The difficulty at this site is its mixture of surfaces. The target, a DUF814 domain-containing protein from the Bacteroidota/Chlorobiota group, offers a strip of hydrophobic strand residues, and beside it loops that carry charge and expose their backbone. A binder has to cover the greasy strip, answer the charge, and hydrogen-bond to the loops, all at once. The binder was a nanobody, numbered sequentially along the chain shown. Structures and outcomes alike were computed, and no experiment has confirmed any of them.

Target sequence: METKDKEISEKFRKFEIDSGWTVYVGKNSENNDELTFRFAKPQDYWFHIRGASGSHTVLKGNQNITPPKDIIKKAASIAAYYSSQRNAKYVPVAFTQRKYVRKPKGANPGAVSVSKEEVVMVEPGLPKGEPTE

Starting nanobody: QVQLVESGGGLVQAGGSLRLSCAASGITYPILAMAWYRQDPGKQRALVARIIINGSTNYDDSVKGRFTISRDNAKNTVHLQMNSLKPEDTAVYYCNADERWTFEIYWGQGTQVTVSS

Structure prediction before any mutation:
Amino acid sequence: METKDKEISEKFRKFEIDSGWTVYVGKNSENNDELTFRFAKPQDYWFHIRGASGSHTVLKGNQNITPPKDIIKKAASIAAYYSSQRNAKYVPVAFTQRKYVRKPKGANPGAVSVSKEEVVMVEPGLPKGEPTE
Amino acid sequence: QVQLVESGGGLVQAGGSLRLSCAASGITYPILAMAWYRQDPGKQRALVARIIINGSTNYDDSVKGRFTISRDNAKNTVHLQMNSLKPEDTAVYYCNADERWTFEIYWGQGTQVTVSS
């Protein structure tokens, strides 16, 4: 348990946003792939900025519950913060469930495609409170 | 493969107008968003304006009220109407396209806009 928690914090940023909802962000392209394809479960929500480079972001929380819209927007804001559009005021973020995210054969680390997505417009930002490393 | 071709740049006096155009070809999936970026020497490209498939737009604060982004979905073309131009608007402007389902980033070759005082 302690060793697993240390490995997770070395690879992913972690944010507690509301009771039962947690956001994880990959720290580099290899950690993005690990976050998406090894750490996330099929029903977890996955986020990535549109039209710019950014990290993979995964929302984990209550099983069998669709995240409320305000939780989706908070996770999307974190995804936008960890992108090349961090200082923009209003950016598009794609989100879907992990089960709709694929790694095309031969794709570079971090490169993916999706078979379903929704887009939300958000301001980049972190939750009030301390960011994790 | 997606190719983007910009046009409409040039030299204009302060207070003048230009209309930039960008046509996309080689498209496999619907284009989710198109945008204009600018690049100043020694700096990274910065967003100027974006329009997404549902018609939503966003602009850098420095151009709000002066620039208007629009798209022609039938022609896969995006336009940037640049009014009330200022010398500080001088830059190379790049078109960007975001094809649905992938996160590959496509760029045009750039078009020079020069605004003289």
């Amino acid at each position: 348990m302690e060793t697993k928690d240390k490995e997770i914090s070395e690879k992913f940023r972690k944010f507690e946003i509301d009771s039962g909802w947690t956001v994880y962000v990959g720290k580099n392209s290899e950690n993005n792939d690990e976050l998406t394809f090894r750490f996330a479960k099929p029903q977890d929500y996955w986020f990535h900025i549109r039209g710019a480079s950014g990290s993979h972001t995964v929302l984990k929380g209550n099983q069998n519950i669709t995240p409320p819209k305000d939780i989706i927007k908070k996770a999307a804001s974190i995804a936008a913060y960890y992108s090349s559009q961090r200082n923009a005021k209003y950016v598009p973020v794609a989100f879907t469930q992990r089960k709709y995210v694929r790694k095309p054969k031969g794709a570079n680390p971090g490169a993916v495609s999706v078979s379903k997505e929704e887009v939300v417009m958000v301001e980049p930002g972190l939750p009030k409170g301390e960011p994790t490393e | 493969q997606v190719q983007l071709v910009e046009s409409g740049g040039g030299l204009v006096q302060a207070g003048g107008s230009l209309r930039l155009s960008c046509a996309a070809s080689g498209i496999t999936y619907p284009i989710l968003a198109m945008a204009w970026y600018r690049q100043d020497p020694g700096k990274q490209r910065a967003l100027v304006a974006r329009i997404i498939i549902n018609g939503s737009t966003n602009y850098d604060d420095s151009v709000k009220g002066r620039f208007t982004i629009s798209r022609d979905n039938a022609k896969n073309t995006v336009h940037l109407q640049m009014n009330s131009l200022k010398p500080e608007d001088t830059a190379v402007y790049y078109c960007n396209a975001d094809e649905r389902w992938t996160f590959e980033i496509y760029w045009g070759q750039g078009t020079q806009v020069t605004v003289s005082s």

In the starting model, the binder's CDR3 did most of the work. Its Phe103 sat among the target's Trp46, His48, Ala94, Val112 and Val114, its Trp101 covered Val114 to Glu117, and its Asp98 paired with the target's Arg50. CDR1 and CDR2 added smaller contacts near the target's Arg50, Tyr90 and Pro92. Each trial below changed the running best, which was at first this starting design.

## Trial 1: R100K

The swap was R100K, in CDR3. Arg100 lay loosely against the target's Arg50 and Glu117. The R100K variant was predicted to be no different from the running best in binding, so the running best stayed as it was. Lys100 kept only a light touch on the target's Arg50. Elsewhere, the binder's Arg50 lost its contact with Pro92, and its Asn58 lost a hydrogen bond to the backbone of Tyr90. Lysine preserves the positive charge, which may be why so little changed.

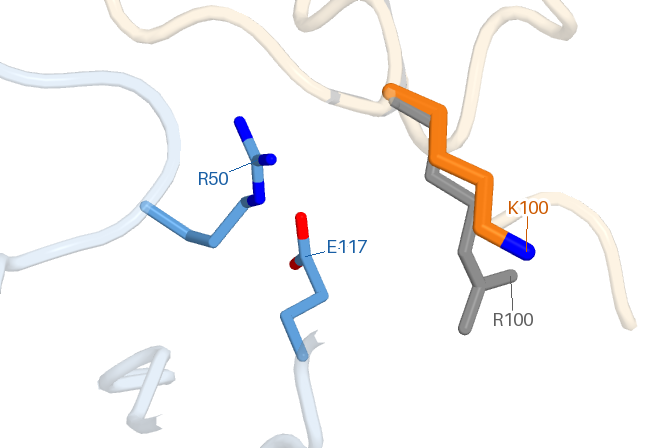
Close-up of R100K near the target's Arg50 and Glu117, with the old side chain in gray, the new one in orange and the target's residues in blue. Dashes in these pictures mark polar contacts in a single prediction; some don't hold up in repeat predictions, and the text doesn't count them.

## Trial 2: N96D with R100K

This trial repeated R100K and added N96D, also in CDR3, where Asn96 lightly met the target's Gly51. As long as both swaps were included, the binder was expected to underperform the running best, which was kept. The model did not place this variant reliably, so its new contacts cannot be read. R100K alone had made no difference, which points towards N96D. One possible reason is that it adds negative charge close to the binder's own Asp98 and Glu99.

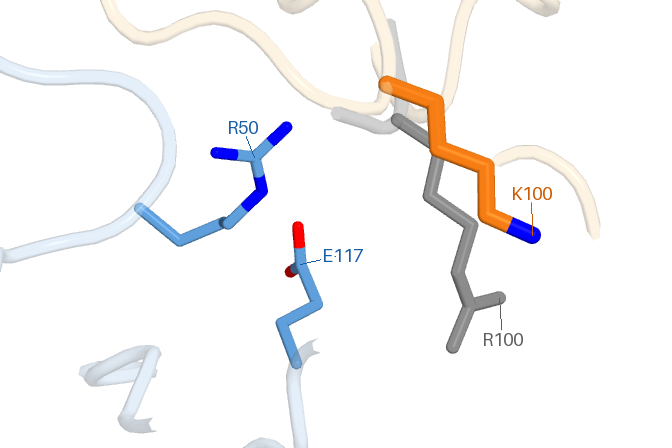
Close-up of R100K near the target's Arg50 and Glu117.

## Trial 3: D98Y with I105F

Two CDR3 swaps came together. Asp98 formed a salt bridge with the target's Arg50, and its side chain hydrogen-bonded to the backbone of Gly51. Ile105 rested on Ala52. With D98Y and I105F made, binding was predicted to be badly compromised, and the running best stood. The variant had no dependable placement. Tyrosine carries no negative charge to pair with the target's Arg50, a likely reason, though the trial could not separate the two swaps.

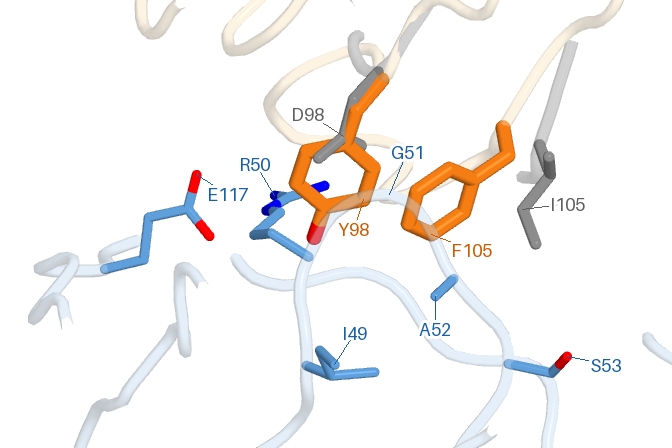
Close-up of D98Y and I105F near the target's Arg50, Gly51 and Ala52, with the variant laid onto the earlier design's pose.

## Trial 4: E99D with T102Q

Glu99 and Thr102, both in CDR3, each held the target's Arg50 through a backbone hydrogen bond. Introducing E99D and T102Q sharply decreased the predicted affinity for the target, and neither swap was carried forward. The variant's pose was too uncertain to interpret. Since both original bonds came from the binder's backbone rather than its side chains, the listed contacts do not explain the size of the loss, or which swap caused it.

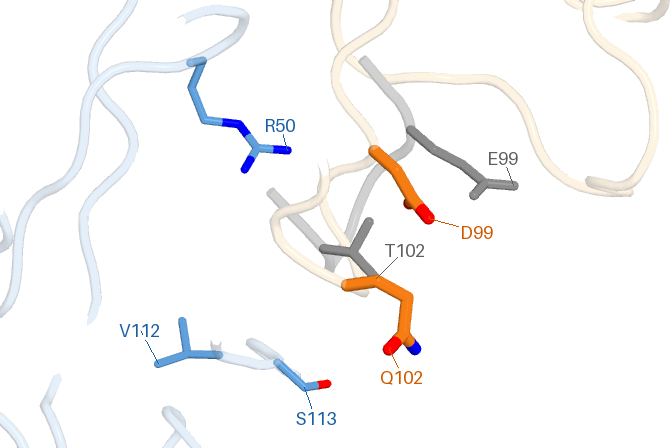
Close-up of E99D and T102Q near the target's Arg50, Val112 and Ser113.

## Trial 5: T57S

Thr57, in CDR2, had no lasting contact with the target. The T57S variant was predicted to bind no differently from the running best, which remained in place. Ser57 made no lasting contact either. The swap exchanges one small hydroxyl-bearing side chain for another, away from the target's surface, so a neutral result is unsurprising.

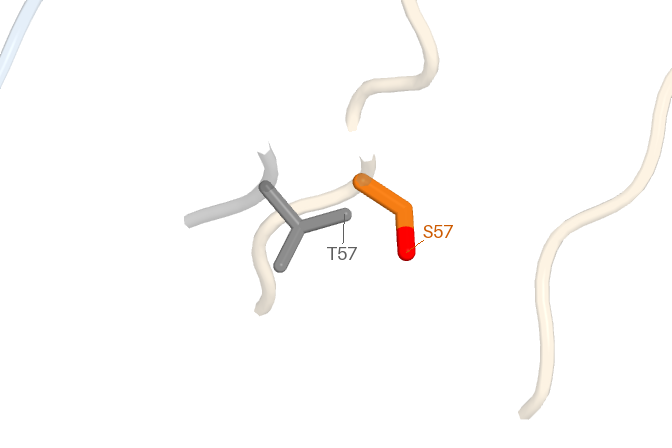
Close-up of T57S, where no target residue is close enough to be drawn.

## Trial 6: W101D

Trp101, in CDR3, lay across the target's Val114, Ser115, Lys116 and Glu117, and its backbone hydrogen-bonded with that of Val114. As long as W101D was included, the binder was predicted to fall far short of the running best, so the tryptophan was retained. No trustworthy arrangement emerged for Asp101. The probable reason is the loss of a broad aromatic surface, which a small charged side chain cannot replace.

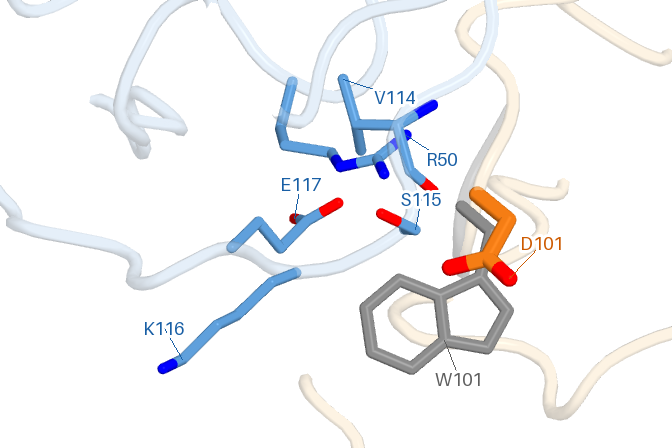
Close-up of W101D near the target's Val114, Ser115, Lys116 and Glu117.

## Trial 7: W101L with F103L

Here W101L was joined by F103L. Trp101 had the contacts just described. Phe103 was surrounded by the target's Trp46, His48, Arg50, Ala94, Val112 and Val114. With both swaps made, predicted binding was again severely compromised, and the running best was unchanged. The model could not settle the variant's position. Leucine is hydrophobic but smaller and not aromatic, which suggests that greasiness alone was not enough here. How the loss divides between the two positions is unknown.

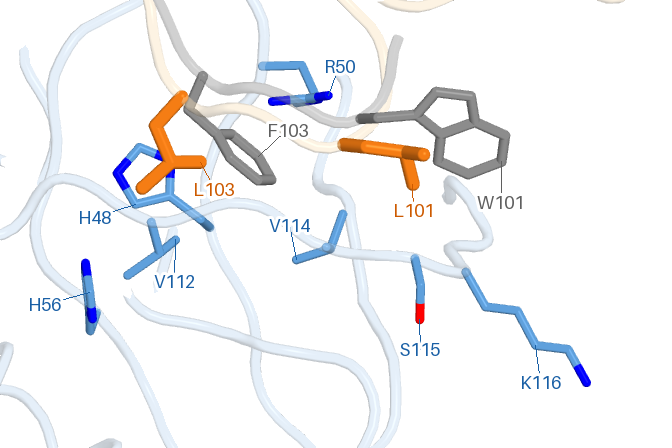
Close-up of W101L and F103L near the target's His48, Arg50, Val112 and Val114.

## Trial 8: N58D with R100L

In CDR2, the side chain of Asn58 hydrogen-bonded to the backbone of the target's Tyr90. In CDR3, Arg100 hovered near the target's Arg50 and Glu117. Introducing N58D and R100L greatly decreased the predicted affinity for the target, and the running best was kept. The new contacts were not resolved with any confidence. Leucine removes the positive charge that lysine had kept at position 100, which may have contributed, but N58D could equally be responsible.

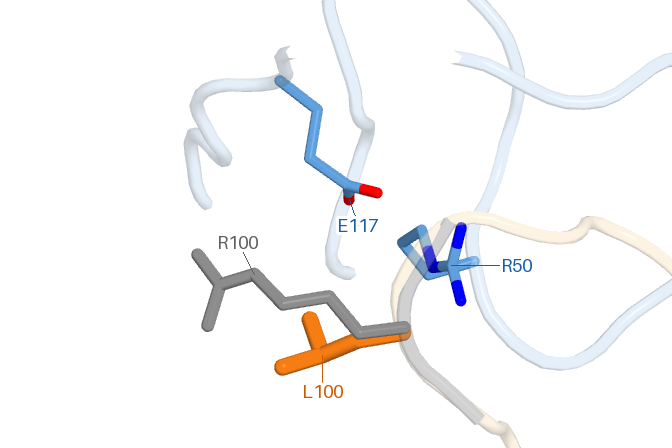
Close-up of R100L near the target's Arg50 and Glu117.

## Trial 9: L32P with R100I

Leu32, in CDR1, leaned on the target's Arg50, and Arg100 had the same loose contacts as before. The variant with L32P and R100I was predicted to be a much weaker binder than the running best, which was retained. Its placement was unreliable. Isoleucine, like leucine, gives up the charge at position 100, a reason consistent with the previous trial, yet the proline in CDR1 may have mattered as much.

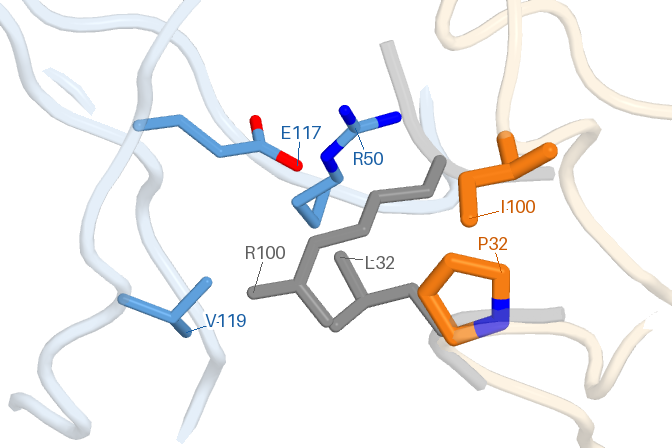
Close-up of L32P and R100I near the target's Arg50, Glu117 and Val119, with the variant laid onto the earlier design's pose.

## Trial 10: A33I

Ala33, in CDR1, had no lasting contact with the target. As long as A33I was included, the binder was predicted to outbind the running best, and the swap was carried forward. Ile33 now reached the target's Arg50 and Pro92. The side chain of the binder's Arg50 gained a hydrogen bond to the backbone of Tyr90, while that of Asn58 lost its own. The likely gain is the larger hydrophobic side chain, which can cover proline where alanine was too short.

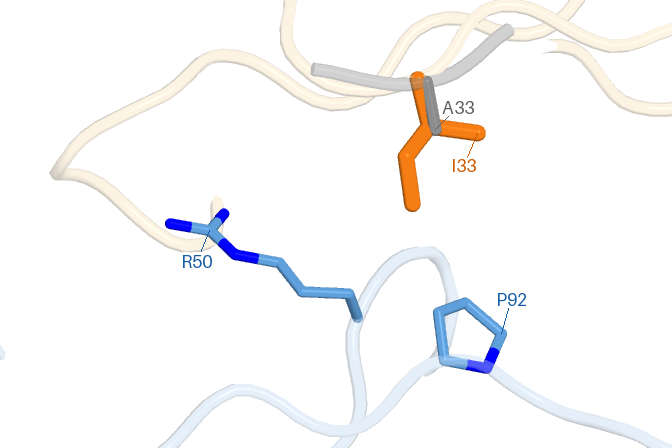
Close-up of A33I near the target's Arg50 and Pro92.

## Trial 11: R50G with R100N

The binder's Arg50, in CDR2, rested on the target's Pro92 and hydrogen-bonded through its side chain to the backbone of Tyr90. Arg100 kept its light contacts. With R50G and R100N made, binding was predicted to be heavily compromised, and the design carrying A33I stayed the running best. The variant's pose could not be trusted. Glycine has no side chain to supply either of Arg50's contacts, a plausible reason, although R100N also removed a charge.

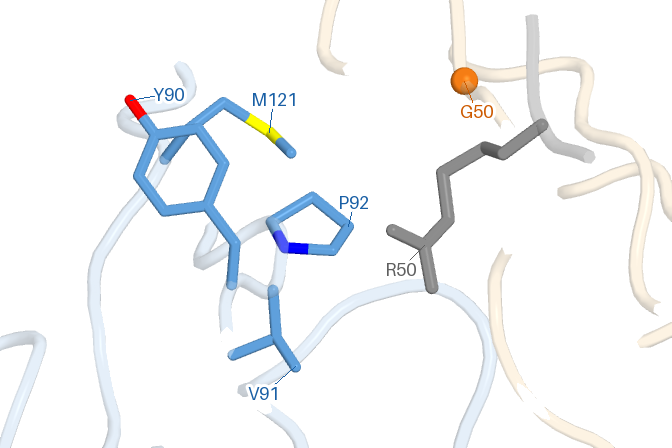
Close-up of R50G near the target's Tyr90, Val91, Pro92 and Met121.

## Trial 12: L32W with T102A

Leu32 touched the target's Arg50 and Val119, and the backbone of Thr102 hydrogen-bonded to the target's Arg50. Introducing L32W and T102A strongly decreased the predicted affinity, so neither was adopted. Again, the model offered no firm placement. Tryptophan is far bulkier than leucine and may not have fitted, but this remains a guess while the two swaps are paired.

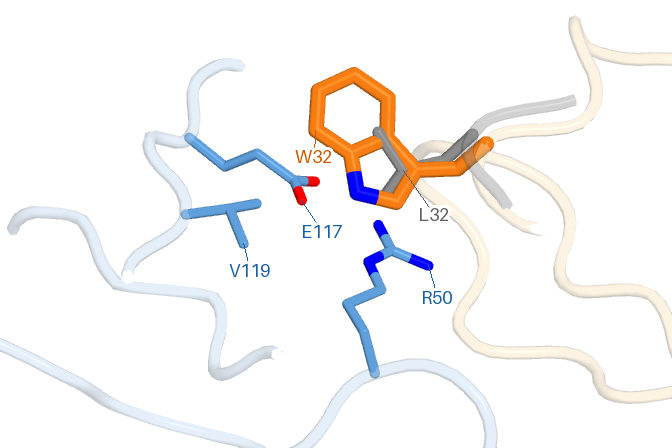
Close-up of L32W near the target's Arg50, Glu117 and Val119.

## Trial 13: I52F with T102R

Ile52, in CDR2, sat against the target's Met121, and Thr102 still used its backbone to hold the target's Arg50. The variant with I52F and T102R was predicted to be a stronger binder than the running best, and both swaps were carried forward. Phe52 kept Met121 and added Pro92, while Arg102 preserved the backbone bond. Some contacts went: Leu32 with Val119, Ile33 with the target's Arg50, and a backbone bond from Trp101 to Glu117. The larger aromatic ring probably suits this hydrophobic patch, though the part played by T102R is unknown.

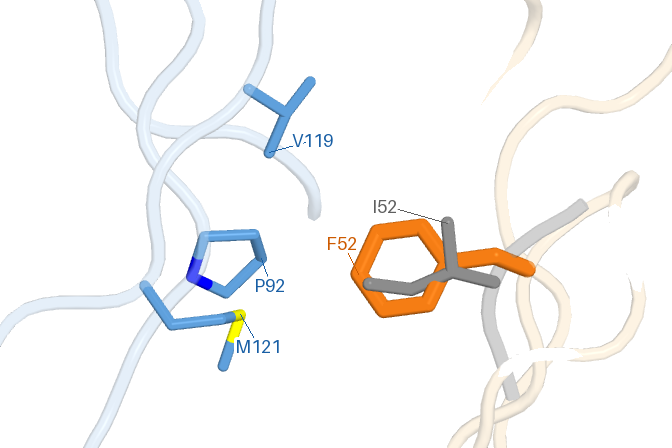
Close-up of I52F near the target's Pro92, Val119 and Met121.

## Trial 14: L32N with I105F

Leu32 now met only the target's Arg50, and Ile105 lay on Gly51 and Ala52. As long as L32N and I105F were included, the binder was predicted to outbind the running best, and both were kept. Asn32 grazed the target's Arg50 and Glu117, whereas Phe105 extended its contact to Ser53. Ile33 regained the target's Arg50, and the side chain of Asn96 hydrogen-bonded to the backbone of Gly51. Asp61 lost its salt bridge with Lys89. The wider reach of the phenylalanine is a reasonable explanation, but L32N was not tested apart from it.

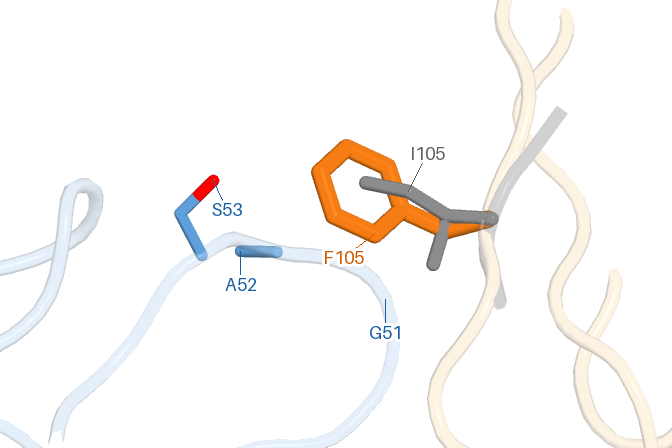
Close-up of I105F near the target's Gly51, Ala52 and Ser53.

## Trial 15: F52D with R102S

Phe52 by now rested on Pro92 alone, and Arg102 held the target's Arg50 through its backbone. With F52D and R102S made, predicted binding was drastically compromised, and the running best was left intact. The variant's contacts were not reliably modelled. A small, charged aspartate is poorly matched to a hydrophobic proline, which may account for much of the loss, although R102S was present too.

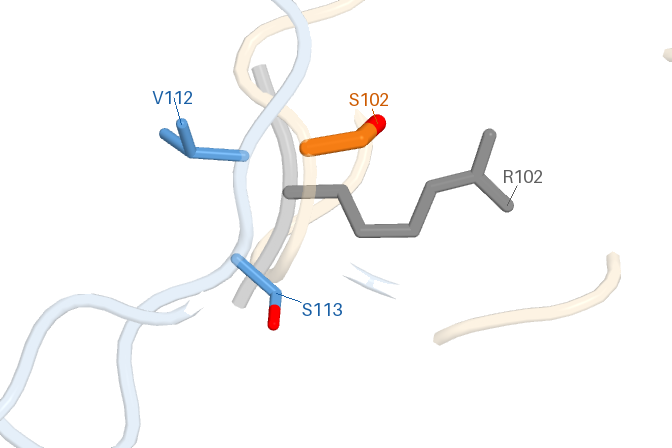
Close-up of R102S near the target's Val112 and Ser113, with the variant laid onto the earlier design's pose.

## Trial 16: D98E

Asp98 formed a salt bridge with the target's Arg50, and its side chain hydrogen-bonded to the backbone of Gly51, against which it also rested. Introducing D98E, on its own, greatly decreased the predicted affinity for the target, so the aspartate stayed. Glu98 kept the salt bridge and the hydrogen bond, but it lay against Arg50 instead of Gly51. Around it, Ile33 lost Pro92, Asn96 lost its bond to Gly51, and Phe105 lost Gly51, while Asp61 recovered Lys89. The longer acid probably disturbed a close fit, though these changes may not explain so large a drop.

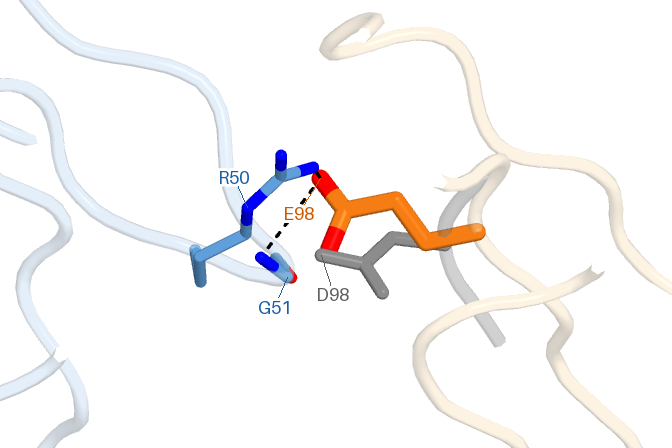
Close-up of D98E near the target's Arg50 and Gly51.

## The design that remained

The overall best was the design from trial 14, carrying L32N, A33I, I52F, T102R and I105F. It was predicted to bind far better than the starting nanobody.

Final nanobody: QVQLVESGGGLVQAGGSLRLSCAASGITYPINIMAWYRQDPGKQRALVARIFINGSTNYDDSVKGRFTISRDNAKNTVHLQMNSLKPEDTAVYYCNADERWRFEFYWGQGTQVTVSS

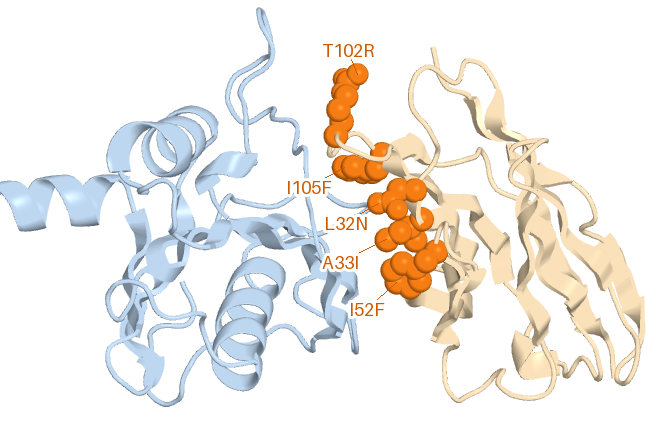
The whole final complex, with the target in pale blue, the binder in pale orange and the side chains that differ from the start shown as orange spheres.

## What this target wants from a binder

The predictions favor a CDR3 that keeps Asp98 exactly: the acid answers the target's Arg50, and even glutamate was costly. They favor a large aromatic at 101, across Val114 and Ser115, and probably Phe103 in the hydrophobic strip, though that position was tested only alongside 101. Phe105 suits the Gly51 to Ser53 loop, and Asn96 is better left alone.

Around Pro92, hydrophobic bulk is favored: isoleucine at 33, on clear evidence, and phenylalanine at 52, on paired evidence. The binder's Arg50 also appears worth keeping. At 100, lysine was an acceptable substitute for arginine, whereas every uncharged replacement sat in a failing pair. At 102, arginine is the safe choice, but its own contribution is unproven, as is that of asparagine at 32. What to avoid is a small or charged side chain facing the hydrophobic patches, and any change to the acid that meets the target's Arg50.